The starting design, a 67-residue minibinder, lay with its third and fourth helices against a largely helical surface of a Streptomyces CRISPR-associated protein (Cas_Csd1), of which the target sequence may be a single domain. All structures and binding effects here are model predictions and may differ from what experiments would show.

Target sequence: MSAGRTGGKGETVSDENDKENESPAYRSGRLWGALHTLRVLGGVPMKGKLAHDSRLRMAERQPGLHIPRQLNKATKHLVAARRRGARHGKAADEVLKAVLESIPGDGGFPQTYDAAQRKEFRDGFRAQKGTYAAAYRALLR

Starting binder: SRAELYRQLRRQTAEALGITEEQVEEFFAENPDVKELWLIQFRMAGGTLTDDLRDNLIDHYRAEQAR

Predicted structure:
Amino acid sequence: MSAGRTGGKGETVSDENDKENESPAYRSGRLWGALHTLRVLGGVPMKGKLAHDSRLRMAERQPGLHIPRQLNKATKHLVAARRRGARHGKAADEVLKAVLESIPGDGGFPQTYDAAQRKEFRDGFRAQKGTYAAAYRALLR
Amino acid sequence: SRAELYRQLRRQTAEALGITEEQVEEFFAENPDVKELWLIQFRMAGGTLTDDLRDNLIDHYRAEQAR
Repeated sequence: MSAGRTGGKGETVSDENDKENESPAYRSGRLWGALHTLRVLGGVPMKGKLAHDSRLRMAERQPGLHIPRQLNKATKHLVAARRRGARHGKAADEVLKAVLESIPGDGGFPQTYDAAQRKEFRDGFRAQKGTYAAAYRALLR
Repeated sequence: SRAELYRQLRRQTAEALGITEEQVEEFFAENPDVKELWLIQFRMAGGTLTDDLRDNLIDHYRAEQAR
């Protein structure tokens, strides 16, 4: 008698609840997009933006090496954004929340991505960057 | 546990900055998203302030003190 299976509807159990339908690679792409946005809010010149193909390739080829390196720089760009003025600082604070939400719980980042994961990473990056381009257009130039 | 991890982060941060743990607590209370980011990275590093994390935390602390 396996009664107990209640909350039937909300039972869209397990698989889809912790999924939100995003792969870990897609979520890491969103993280890269948030980190990119934070750097732009901090005044990083075009060469330093994480949207350049060469920087995307670094993250795709060695996510376990390159994504943590950019995470370590996040507060530097937050401070720079706050120094640019209240509007940049407030936007940077909000973007930092997305950074925190996109970091894997405890697993870290894999050492490499296969081709499907690289596509997911790029898709997540473009989605997150696009969201912020719409939300903060005047601040991102 | 998260609580024990935080106490170790607080202690190591105080040592790195040359300040008291109470001062670290005040800094983190004023900067809760930074606290969370450092705690996550500290856990990923196995409970140690790596050189990069420490240098960035020191830079941030000094910038906030200058405001």

On binder helix 3, D33 and L37 rested against target L96 and L100, E36 against target L100, I40 against target I103 and M44 against target F109. On helix 4, N56 hydrogen-bonded to the backbone of target N72, H60 covered target T75 and V79, and E64 formed a salt bridge with target R82.

## Design 1: L37->S/Q41->N

Binder L37 contacted target L96 and L100, while Q41 grazed target L71 and N72. The double mutation was predicted to be strongly affinity-lowering. No reliable binding pose emerged. Replacing leucine with a small polar residue may have weakened the hydrophobic interface, but the two effects could not be separated.

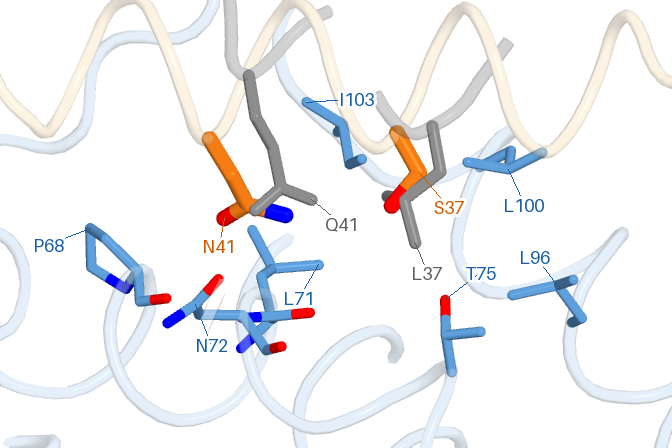
L37->S/Q41->N, with old side chains in gray, new ones in orange and target residues, including L71, N72, L96 and L100, in blue. Dashes in these pictures mark polar contacts in a single prediction; the text goes by what most predictions agree on, which may be fewer bonds.

## Design 2: R67->E

The binder's terminal R67 sat near the like-charged target R82. With glutamate there, predicted affinity stayed about level with the start. E67 found no lasting partner, suggesting that charge on this probably mobile terminus mattered little.

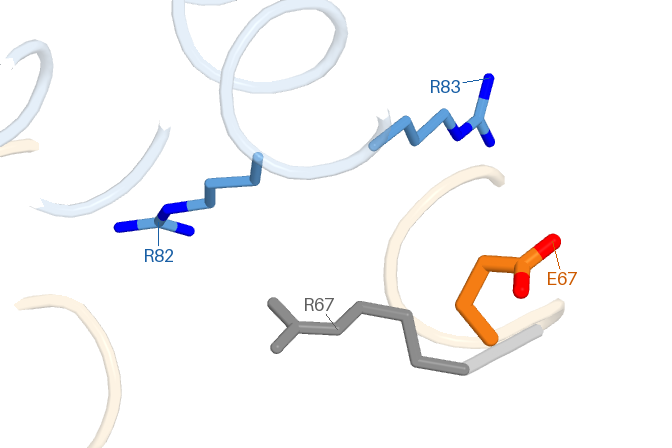
R67->E beside target R82 and R83.

## Design 3: H60->R

Binder H60 lay over target T75 and V79. The arginine variant was expected to lose much of its affinity. It could not be placed confidently, perhaps because a long cationic side chain suited neither this compact patch nor the nearby target R82.

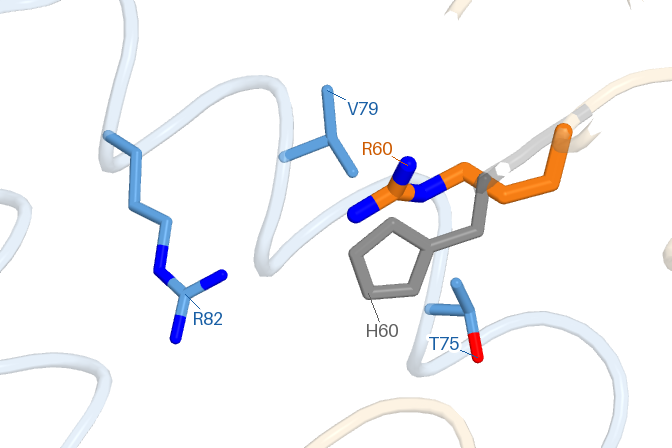
H60->R with target T75, V79 and R82.

## Design 4: L53->S

L53, on binder helix 4, made no persistent target contact. When serine was tried, modelled binding held steady. S53 also stayed clear of the target, which probably explained the tolerance.

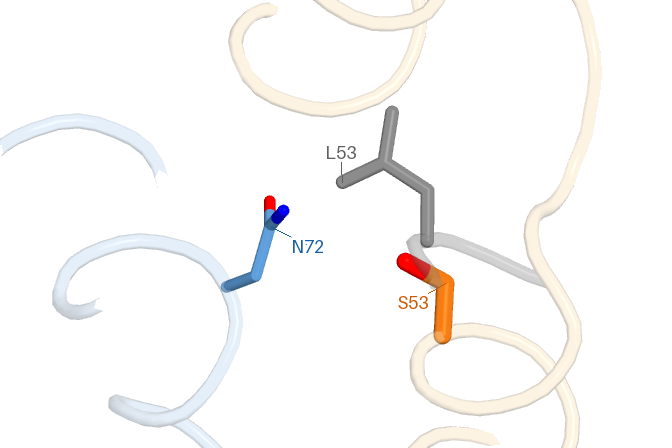
L53->S with target N72.

## Design 5: E36->R/H60->V

Binder E36 touched target L100, and H60 touched target T75 and V79. The pair was predicted to be affinity-enhancing, and this became the best design so far. Both new residues kept those partners, while binder D33 gained a salt bridge to target K97 and binder W38 a hydrogen bond to target T75. Valine plausibly matched the methyl groups of the threonine and valine opposite, although this design alone could not apportion credit.

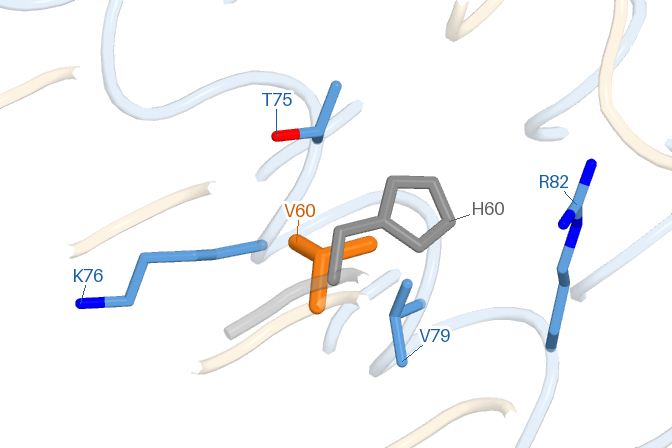
H60->V with target T75, K76, V79 and R82.

## Design 6: Q12->A

Q12 lay on binder helix 1, away from the target. The alanine variant's computed affinity remained close to that of the best design so far. A12 made no contact either, consistent with a position outside the interface.

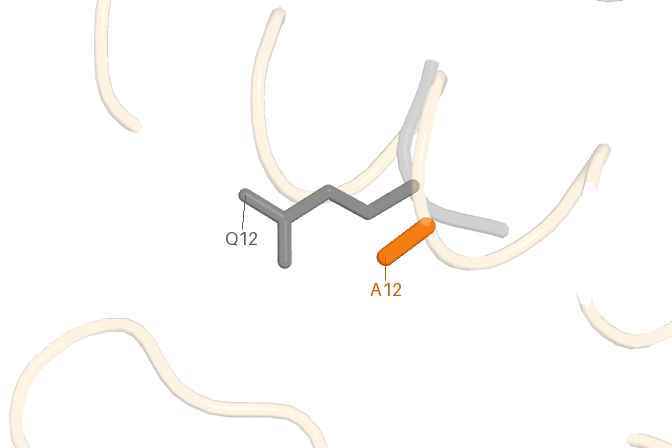
Q12->A, with no target residue near enough to draw.

## Design 7: D59->L

D59, on binder helix 4, had no stable partner on the target. The leucine variant was expected to gain affinity and was carried forward. L59 brushed target K76, and binder A63 came to rest on target V79. Leucine may have extended the nonpolar face of the helix toward the lysine's aliphatic stem.

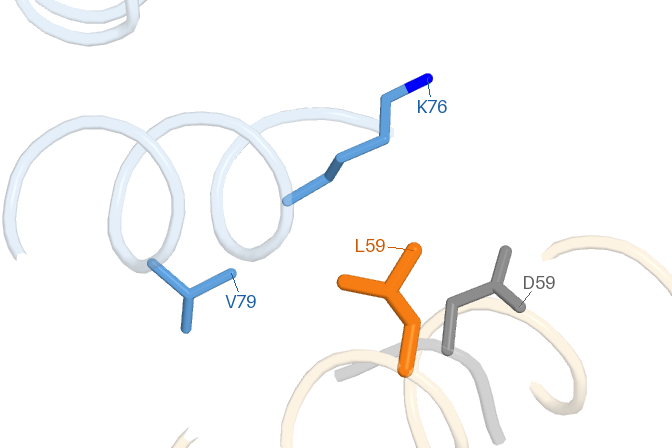
D59->L with target K76 and V79.

## Design 8: Q41->F

Binder Q41 lightly touched target L71 and N72. With phenylalanine, modelled binding dropped sharply. The ring packed against both, but contacts were lost between binder W38 and target T75, binder A63 and target V79, and binder R67 and target R82. Its bulk probably shifted the binder out of its previous fit.

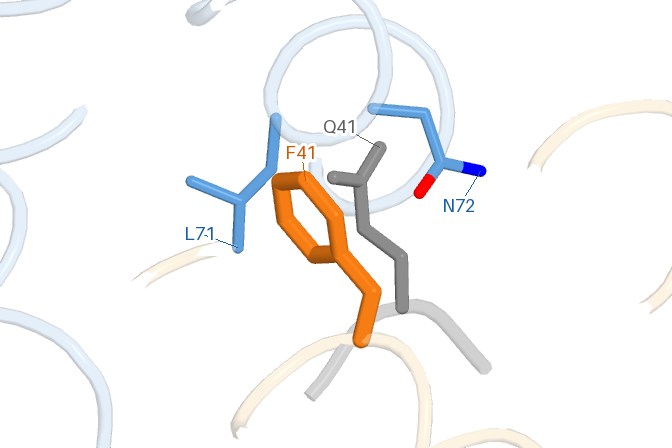
Q41->F with target L71 and N72.

## Design 9: R36->Q/E64->W

Binder R36 rested on target L100, while E64 touched target V79 and paired with target R82. The variant was predicted to be strongly affinity-lowering. Q36 kept its contact, but W64 had no steady partner and binder R67 no longer packed against target R82. The lost salt bridge was a plausible cause, though not isolated here.

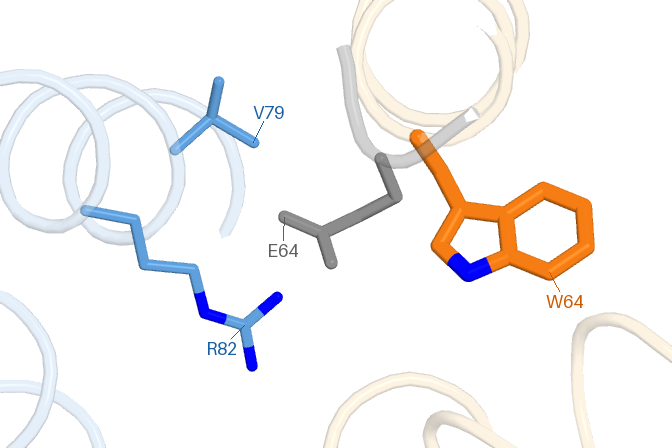
E64->W with target V79 and R82.

## Design 10: D33->G/L37->H

Binder D33 contacted target L96, L100 and K97, and L37 touched target L100. Predicted affinity sank far below that of the best design so far. No dependable pose was found. Glycine would forfeit the salt bridge and could loosen the helix, while histidine would bring polarity to a hydrophobic patch; either might have been responsible.

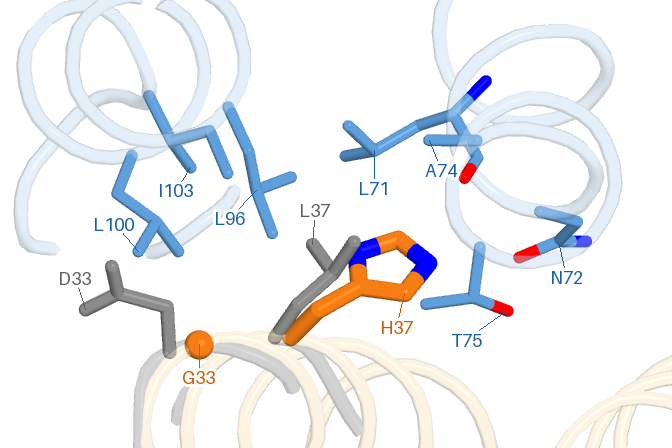
D33->G/L37->H laid onto the earlier design's pose, with target residues including T75, L96, L100 and I103.

## Design 11: E64->Y

Binder E64, the partner of target V79 and R82, was now changed alone. The tyrosine variant was expected to lose affinity. Y64 held no stable contact, and binder R67 also disengaged from target R82. A neutral ring apparently could not replace the charge pair.

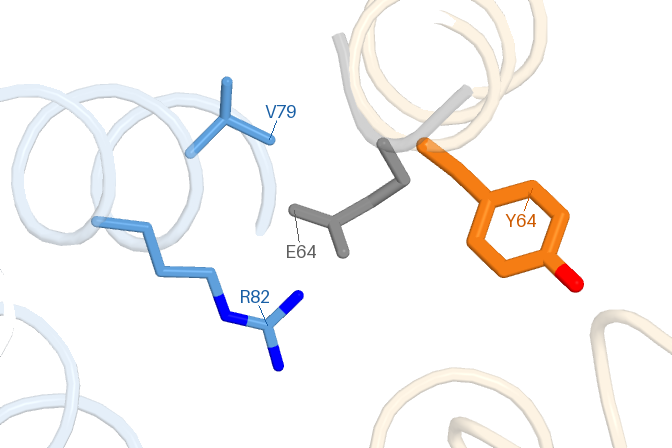
E64->Y with target V79 and R82.

## Design 12: R36->E

Binder R36, lying against target L100, reverted to glutamate. Modelled binding held steady, and R36 was retained. E36 made the same contact, presumably through its aliphatic stem. This indifference to charge pointed to H60->V as the likely source of the gain in design 5.

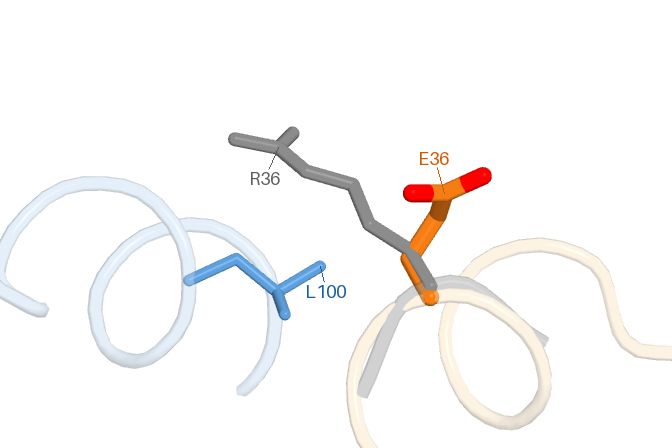
R36->E with target L100.

## Design 13: I40->A

Binder I40 packed against I103 in a target loop. The alanine variant was predicted to be strongly affinity-lowering. A40 scarcely reached that residue. Although binder L37 gained contact with target T75, binder M44, A63 and R67 lost their packing against target P68, V79 and R82, respectively. Isoleucine's bulk therefore seemed to help seat both helices.

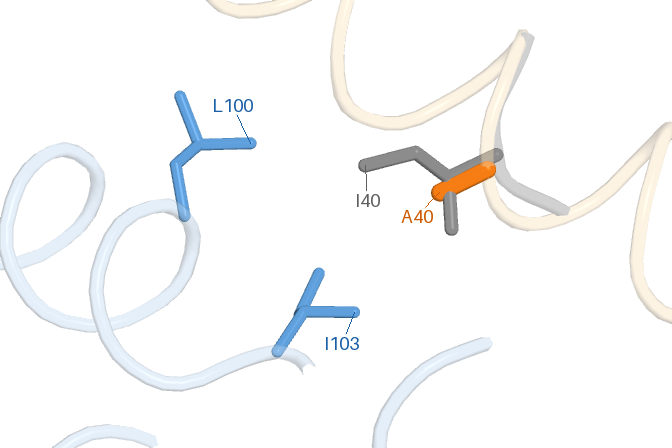
I40->A with target L100 and I103.

## Design 14: E64->L

Leucine replaced binder E64, which touched target V79 and bridged to target R82. Computed affinity fell far below that of the best design so far. L64 preserved the valine contact, but the salt bridge vanished and binder R67 left target R82. Together with the tyrosine result, this suggested that charge mattered more here than packing.

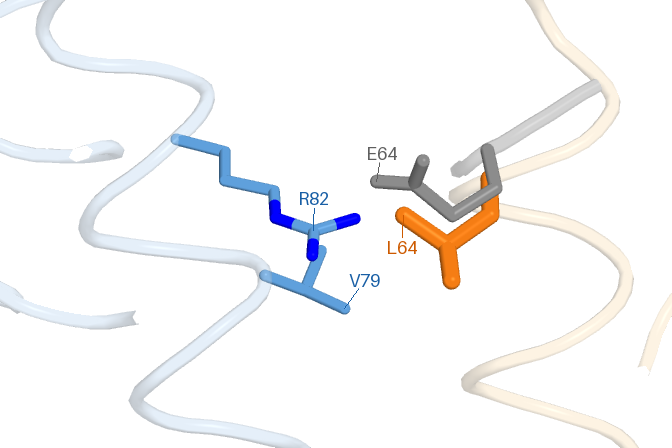
E64->L with target V79 and R82.

## Design 15: D33->P/E64->A

Binder D33 and E64 formed salt bridges with target K97 and R82, respectively, alongside their nonpolar contacts. The variant was expected to lose a great deal of affinity. Its pose was uncertain. The missing charges, distortion of helix 3 by proline, or both could have accounted for this.

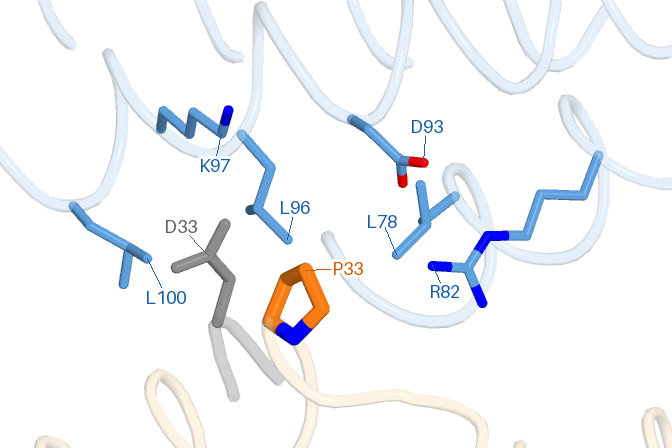
D33->P with target residues including L96, K97 and L100.

## Design 16: K35->A

K35, on binder helix 3, had no lasting target contact. With alanine, modelled binding rose, and the mutation was kept. A35 likewise stayed off the target. Binder N56 gained packing against target T75, and binder L59 against target V79, while binder V34, L37 and M44 lost contact with target T75, L100 and G107, respectively. These mixed changes did not explain the gain, although alanine may have stabilized the helix.

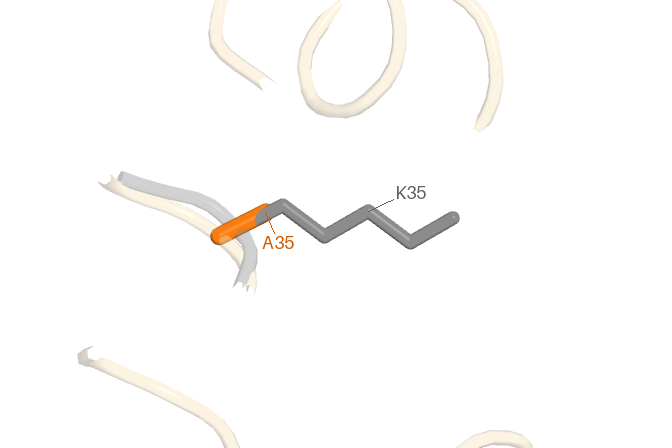
K35->A, with no target residue near enough to draw.

## The final design and the target's preferences

Design 16 was the best overall, combining K35->A/E36->R/D59->L/H60->V. It had a confidently modelled interface and was predicted to bind far better than the start.

Final binder: SRAELYRQLRRQTAEALGITEEQVEEFFAENPDVARLWLIQFRMAGGTLTDDLRDNLILVYRAEQAR

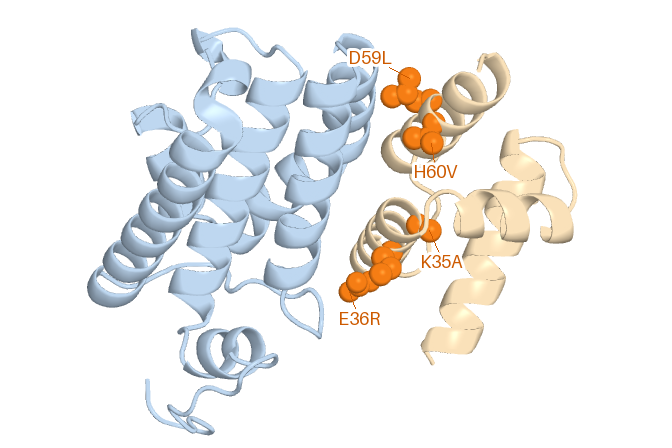
The final complex, with the target in pale blue, the binder in pale orange and side chains differing from the start as orange spheres.

On binder helix 3, the predictions favored a substantial hydrophobic side chain at position 40, facing target I103. In the final model, binder M44 extended this surface over target P68, L71 and F109, and binder D33 lay against target L96 and L100 while pairing with target K97. Binder W38 hydrogen-bonded to target T75, and binder Q41 and N56 to target N72. On helix 4, the predictions favored leucine at 59 against target K76 and V79, a compact nonpolar residue at 60, and glutamate at 64 toward target R82. The last two preferences rested on the variants, as neither residue figured among the final model's main contacts.

Alanine was preferred to lysine at binder position 35, position 36 accepted either charge, and positions 12, 53 and 67 tolerated the substitutions tried. The predictions disfavored shrinking I40, placing a bulky ring at 41 or arginine at 60, and removing the acid at 64. They also argued for caution with glycine or proline at 33 and polar residues at 37, although these were tested only alongside other mutations.